# Reading an antibody interface on a bacterial carrier domain

An aspartate with another aspartate on either side stands out on the surface of this target, a carrier domain-containing protein from Pseudomonadota. The binder is an antibody Fv, made of VH and VL chains. All structures and binding outcomes here come from computer prediction, and none is measured.

Target sequence, possibly one domain of the protein: MQHLEAVRNILGDVLNLGERKHTLTASSVLLGNIPELDSMAVVNVITALEEYFDFSVDDDEISAQTFETLGSLALFVEHKLSH

Starting design: VH: EVQLQQSGAELVKPGASVKLSCTASGFTSNIYSNHWVKQRPEQGLEWIGRIELEEGKTKYDPKFQGKATITADTSSNTAYLQLSSLTSEDTAVYYCARGLRMSYWGQGTTLTVSS VL: DIVLTQSQKFMSTSVGDRVSVTCKASQNVGKYFAWYQQKPGQSPKALIYSASRRHSGVPDRFTGSGSGTDFTLTISNVQSEDLAEYFCQQYLDGLFTFGGGTKLEIK

The predicted pose of the binder on its target:
């Protein structure tokens, strides 16, 4: 996945995961598995992605599937950048 | 299509309680928060609080602590705002809003507190 | 708590003009900032999020700018349907607050 490392770093920074971010792989479950990832943390992650990658995300583009795994979030970013 | 449908207008007496509802359709996940906003006549918008639909956690503006109670029923996609010990200061339109950044708004519910 | 001040309560303009609505936050809110439009008799409508990003369906003539404490909503080529009250909002740390509003009148 082209953007996996950047997305991992953004998650680690926004959620203050520290060394725990290094345990995240594409199959790592996010929503419902990382206690720091509540609804406001999702807003913060989306805002950070928008800033880093310079794209806009409407709320209706985001679902539980988007935040299911690190991989699904990285694929969302890839889709935004290629379209 | 995302839609927020709020309950009908209420006319209540001072000292009573009221429970307003907001039913969402077109949402497929509990990732969102439901927000409640007050607008008195000739006044601006005042955020009351929100409920996180995933775990039911609430957060309130300090002005509404003890006045407002926000609950949700995820099985019916409905959020509720309960207002207690009503006074004339509670007369307002109450909006529900939903989405990560309050992108979706209901039509508003008019509450009139009158003796 | 974070206070948002819209120093202009009323503004008057003409169709085709360019107008700017300002909002100042009492502390740094970064880009956790939004603008809403409320037309007479209607619910608020989301215009801008993340300080400068337009919601889907919002015309290009609405632009948001600023970060930190000083924010501006600019409406270029004002149209008669832009008659509304405009509210700023911050959402830093999951506590939401609104500015007092600015009513835009179209001559």

Residues are numbered sequentially along each chain. Binder residues carry a VH or VL label, and all others belong to the target.

That central aspartate is D59, which the starting design meets with VH Y32, L100, R101 and S103. The site also takes in a helical face running from S39 through V43 and T47 to E50 and E51, and the loop from D54 to D58. Each mutant is made from the best design so far and compared with it.

## 1. VL Y32N

What happens when a tyrosine in CDR-L1 shrinks to asparagine?

Prediction: The substitution is expected to make little difference. The tyrosine rests against N44 and T47, whereas asparagine keeps only T47 and adds a hydrogen bond to it. VL R53 also loses its salt bridge with E50. The new bond may offset these losses, but the starting design stays.

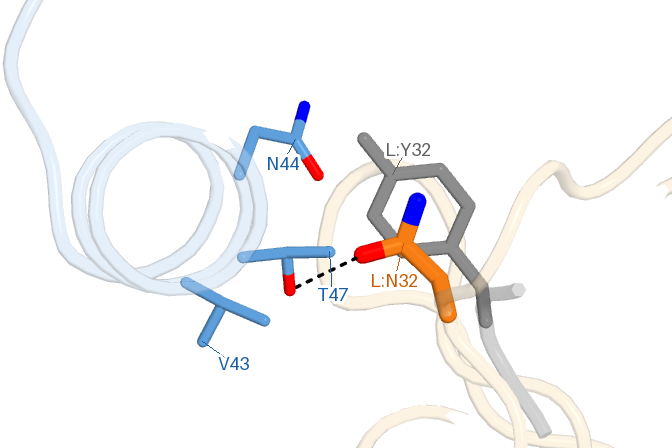
VL Y32N near target V43, N44 and T47, with the old side chain gray, the new one orange and target residues blue. Here and below, any dashes link polar atoms that lie close in one sampled model; the discussion ignores those that don't recur across predictions.

## 2. VL Y91L and VL G94L

How does CDR-L3 fare with leucines in place of a tyrosine and a glycine?

Prediction: Together they are expected to hurt. VL L94 settles against M40, which glycine only grazes, but VL L91 gives up the tyrosine's contact with V43 and finds no steady replacement. VH R101 also loses V43 and its salt bridge with D59. Uncovering the hydrophobic V43 is a plausible cost, although neither substitution is isolated. The pair is dropped.

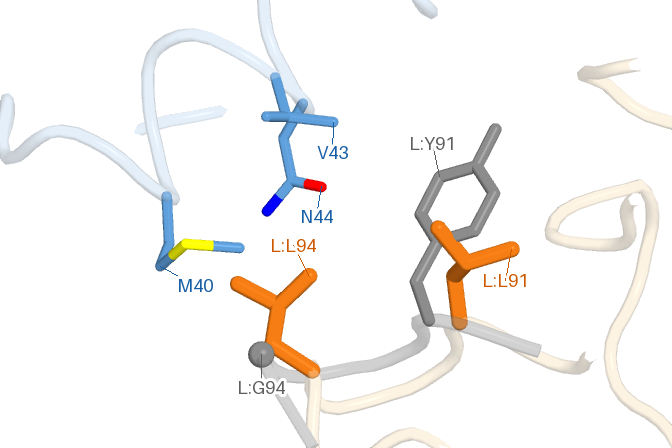
VL Y91L and VL G94L beside target M40, V43 and N44.

## 3. VH Y32F

What follows from removing a tyrosine's hydroxyl in CDR-H1?

Prediction: This is expected to help. The tyrosine hydrogen-bonds to the backbone of D59 and I62, while phenylalanine lies against I62. Nearby, VH L100 trades V42 for I46. Nonpolar contact may make up for the lost bonds in this setting, though the contacts do not clearly explain the gain. VH F32 is carried forward.

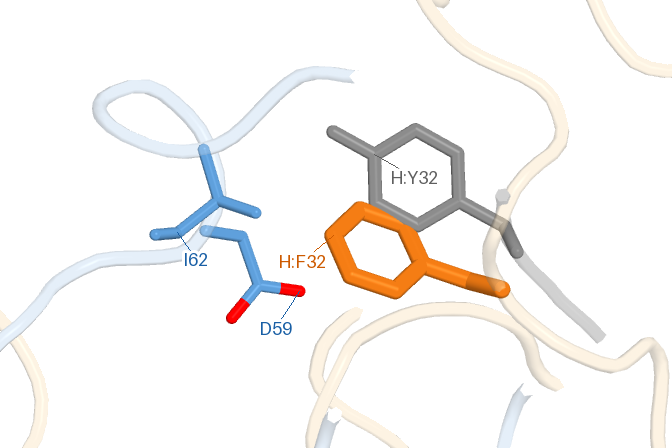
VH Y32F with target D59 and I62.

## 4. VL G94Y

What does a tyrosine do in place of the CDR-L3 glycine?

Prediction: The larger residue is expected to help. Where glycine hardly reaches M40, tyrosine spreads across S39, M40 and V43. VH R101 gains a salt bridge and a backbone hydrogen bond with D59, and VH E52 no longer sits near the like charge of D38. The ring probably covers hydrophobic surface that was going unused. VL Y94 joins VH F32 in the best design so far.

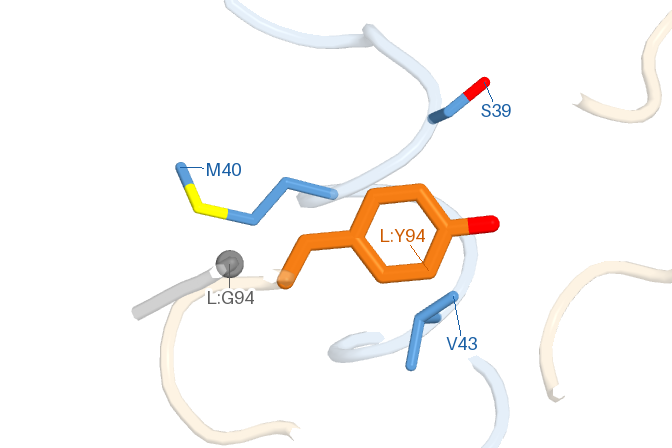
VL G94Y with target S39, M40 and V43.

## 5. VH Y104D and VL Y91W

What comes of an aspartate in CDR-H3 combined with a tryptophan in CDR-L3?

Prediction: This mutant is expected to hurt binding. VL W91 touches V43 just as the tyrosine does. VH Y104 only brushes D59 and D60, but its replacement brings a negative charge close to D59, and VH R101 loses its salt bridge there. Repulsion is a reasonable suspect, though the tryptophan may contribute. Neither is kept.

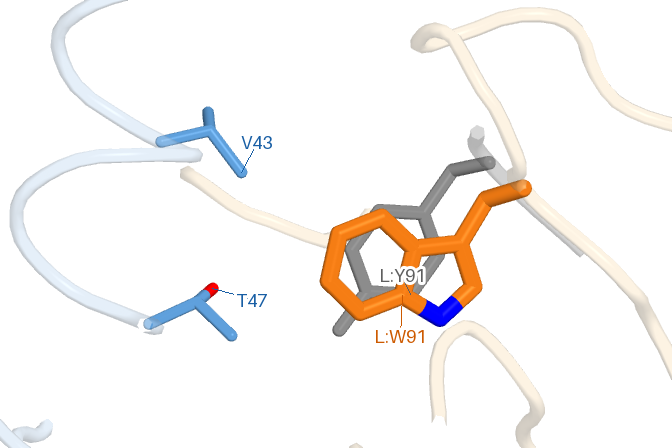
VL Y91W next to target V43 and T47.

## 6. VL S50Q and VL R53W

How does CDR-L2 respond to glutamine for serine and tryptophan for arginine?

Prediction: The pair is expected to hurt severely. VL R53 forms salt bridges with E50, E51 and D54, and hydrogen bonds with S56 and the backbone of E50 and F55. Tryptophan merely leans on E50 and E51. Meanwhile, VL Q50 swaps the serine's hydrogen bond to E50 for one to E51 and touches T47. Removing a positive charge from this acidic patch probably matters, but the blame cannot be divided. Both are discarded.

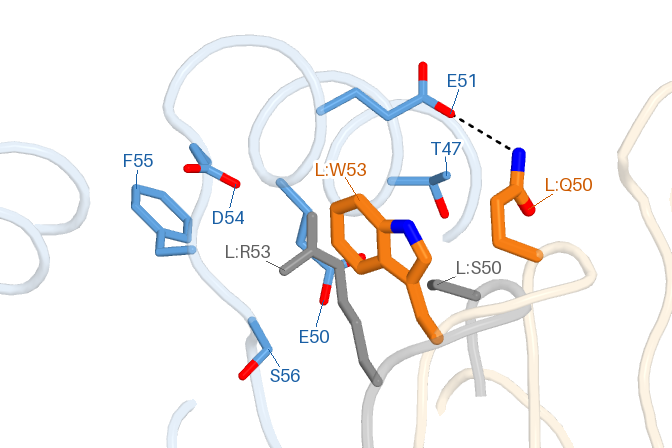
VL S50Q and VL R53W among target T47, E50, E51, D54, F55 and S56.

## 7. VH S33K and VL Y32F

What if CDR-H1 gains a lysine while CDR-L1 loses a hydroxyl?

Prediction: These substitutions are expected to hurt. VH K33 lies against S39 and hydrogen-bonds to it, where the serine makes only a glancing contact. VL F32 keeps the tyrosine's contacts with V43, N44 and T47, but not its hydrogen bond to N44. That lost bond or the cost of confining a charged lysine could be responsible, and the contacts do not settle which. The best design so far is unchanged.

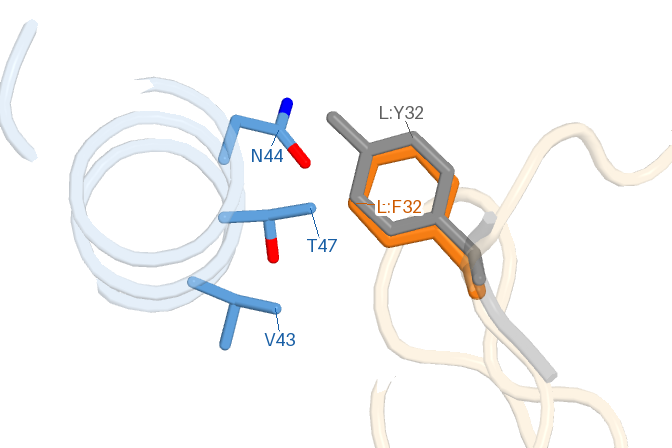
VL Y32F against target V43, N44 and T47.

## 8. VH L100I and VL Y94G

What results from isoleucine in CDR-H3 and a return to glycine in CDR-L3?

Prediction: The combination is expected to hurt a great deal. VH I100 keeps V43 and the backbone hydrogen bond to D59, but exchanges contacts with V42 and I62 for I46 and D59. Glycine abandons most of the S39, M40 and V43 patch, and VH R101 loses its salt bridge with D59. Mutant 4 suggests that removing the tyrosine explains part of the drop, leaving the isoleucine's share unknown. The mutant is set aside.

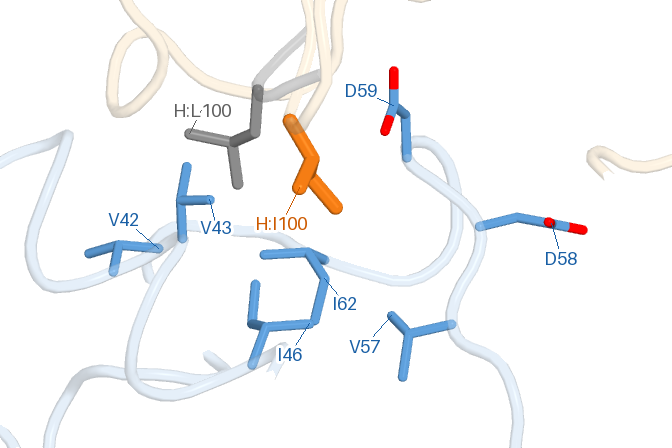
VH L100I amid target V42, V43, I46, V57, D58, D59 and I62.

## 9. VL S50N

What happens when the CDR-L2 serine alone becomes asparagine?

Prediction: The change is expected to hurt. Both residues hydrogen-bond to E50, so the local contact does not explain it. Farther away, VH I31 loses S63 and A64, VH L100 loses V42, and VH E52 approaches D38. The same shifts appear in mutant 6, suggesting that a larger side chain here may nudge the whole Fv out of position. Serine stays.

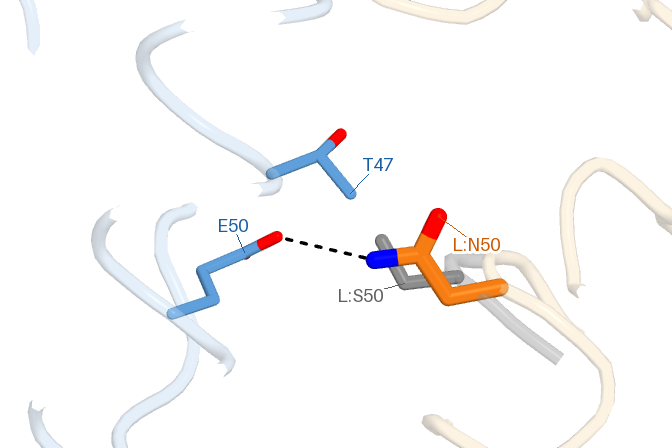
VL S50N near target T47 and E50.

## 10. VH R101K and VH Y104E

How does CDR-H3 fare with lysine for arginine and glutamate for tyrosine?

Prediction: Together these are expected to hurt. Lysine keeps the salt bridge with E50 and the hydrogen bonds to V57 and D59, but lacks arginine's salt bridge with D59. VH E104 makes no lasting contact, and VL Y49 lets go of V57 and D58. Arginine's broad charged group may be better at spanning both acids, though the added negative charge could also matter. Neither is carried forward.

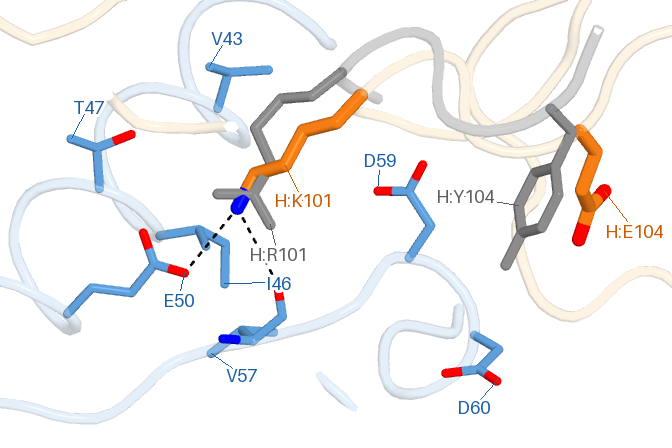
VH R101K and VH Y104E with target V43, I46, T47, E50, V57, D59 and D60.

## 11. VH S33M and VH G99P

What do a methionine in CDR-H1 and a proline in CDR-H3 bring?

Prediction: Binding is expected to stay about the same. Methionine reaches S39 and M40, and proline sits against D59, where the original residues hardly touch the target. VL Y32, however, loses V43. The added contacts bring no clear net benefit, so the best design so far stands.

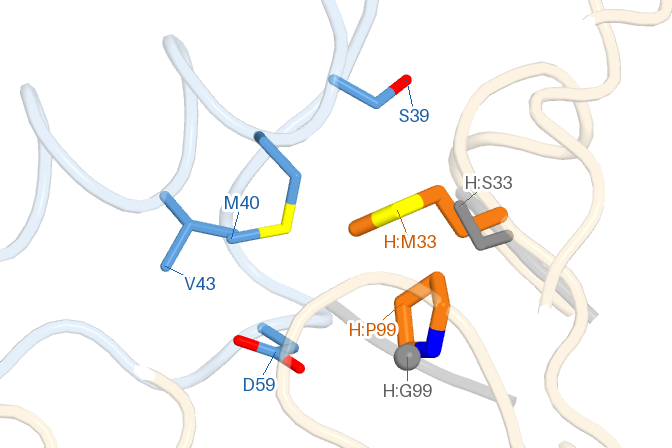
VH S33M and VH G99P with target S39, M40, V43 and D59.

## 12. VH Y104L

What if that CDR-H3 tyrosine becomes leucine, with nothing else changed?

Prediction: The substitution is expected to be roughly neutral. Tyrosine only skims D59 and D60 in this design, and leucine makes no consistent contact. The ring therefore seems dispensable here, which hints that any harm from this position in mutants 5 and 10 comes from the negative charge. Tyrosine is retained.

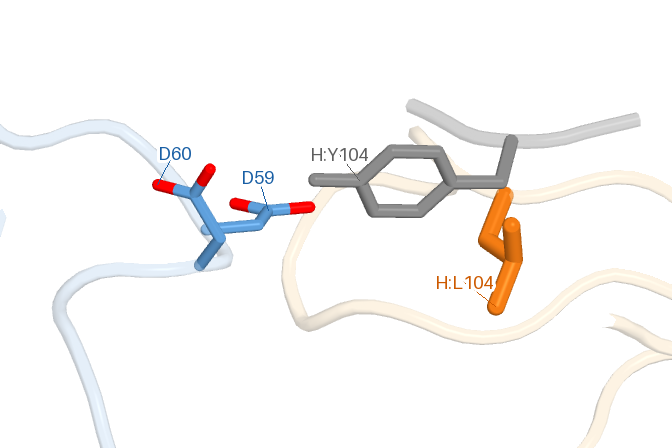
VH Y104L beside target D59 and D60.

## 13. VH F32Y and VL Y32F

What happens when CDR-H1 regains its hydroxyl and CDR-L1 gives one up?

Prediction: The exchange is expected to help. VH Y32 restores the hydrogen bonds to the backbone of D59 and I62, and VH Y104 gains one to the backbone of D60. VL F32 still covers V43, N44 and T47, without the bond to N44.

Yet VH Y32F helps in mutant 3, and VL Y32F is part of the less favorable mutant 7. The value of each hydroxyl may depend on its surroundings, which now include VL Y94 and lack VH K33. Neither substitution earns the credit alone, and both are carried forward.

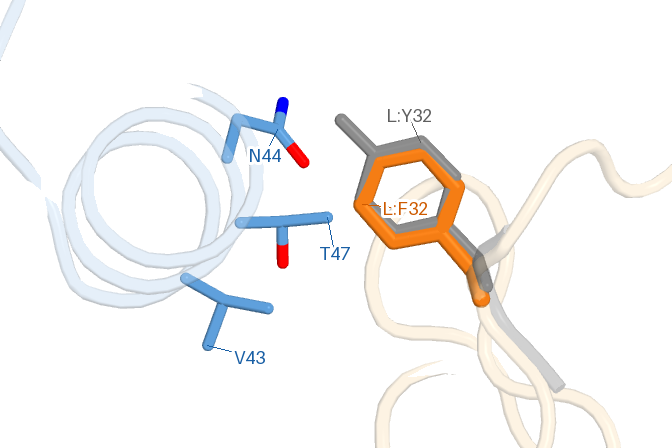
VL Y32F alongside target V43, N44 and T47.

## 14. VH R101Y

How does a tyrosine serve in place of the CDR-H3 arginine?

Prediction: It is expected to hurt. Tyrosine lies against D59 and keeps the backbone hydrogen bond to it. Gone are the salt bridges with E50 and D59, the bond to the V57 backbone and the contact with V43. New hydrogen bonds to S39 and D58 elsewhere apparently cannot replace an arginine linking these acids. Arginine stays.

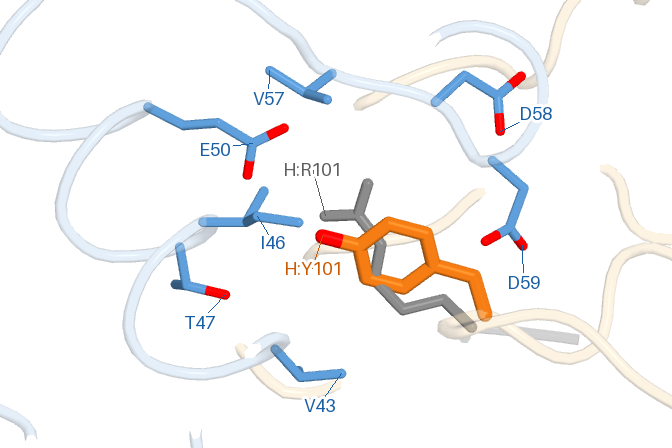
VH R101Y among target V43, I46, T47, E50, V57, D58 and D59.

## 15. VH R101Y and VL S56M

What if the same tyrosine comes with methionine for a CDR-L2 serine?

Prediction: This pair is expected to hurt badly. VH Y101 again forfeits the salt bridges. VL S56 hydrogen-bonds to D58 through both side chain and backbone, and methionine keeps only the backbone bond. The drop exceeds that of mutant 14, suggesting that the serine's hydroxyl is useful, at least alongside VH Y101. Both substitutions are dropped.

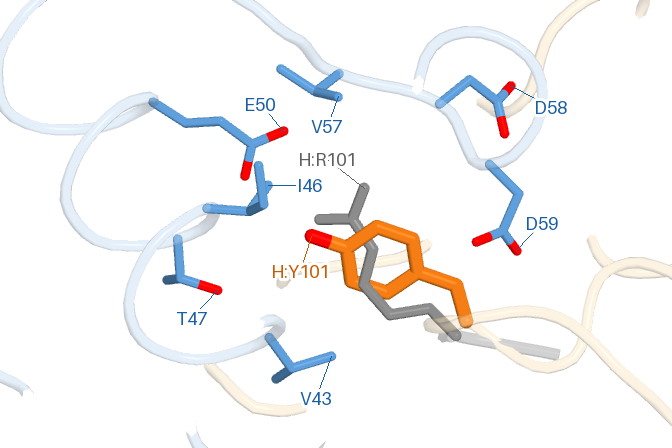
VH R101Y with target V43, I46, T47, E50, V57, D58 and D59.

## What this target wants

The overall best is mutant 13, which differs from the start only by VL Y32F and VL G94Y. It is predicted to bind far better than the starting design, and its modelled interface is confident.

Final design: VH: EVQLQQSGAELVKPGASVKLSCTASGFTSNIYSNHWVKQRPEQGLEWIGRIELEEGKTKYDPKFQGKATITADTSSNTAYLQLSSLTSEDTAVYYCARGLRMSYWGQGTTLTVSS VL: DIVLTQSQKFMSTSVGDRVSVTCKASQNVGKFFAWYQQKPGQSPKALIYSASRRHSGVPDRFTGSGSGTDFTLTISNVQSEDLAEYFCQQYLDYLFTFGGGTKLEIK

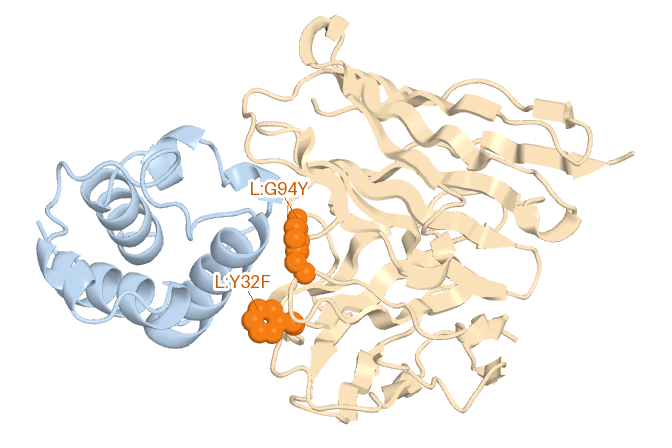
The whole final complex, with the target pale blue, the binder pale orange and the side chains that differ from the start as orange spheres.

The predictions favor positive charge facing the acidic patches, with VH R101 between E50 and D59, and VL R53 against E50, E51 and D54. They favor small hydroxyl-bearing residues at VL S50 and VL S56, which bond to E50 and D58, while VL Y49 holds V57 and D58.

On the helical face, they favor hydrophobic cover around V43. The clearest gain is VL Y94 over S39, M40 and V43, supported by VL Y91, VL F32 and VH L100. An aromatic ring at VH 32 suits the D59 and I62 region, with the choice of tyrosine or phenylalanine apparently depending on context.

The predictions argue against replacing either arginine, enlarging VL S50 or returning VL Y94 to glycine. More tentatively, they disfavor an acid at VH 104, a lysine at VH 33 and a leucine at VL 91, each seen only in combination with another substitution.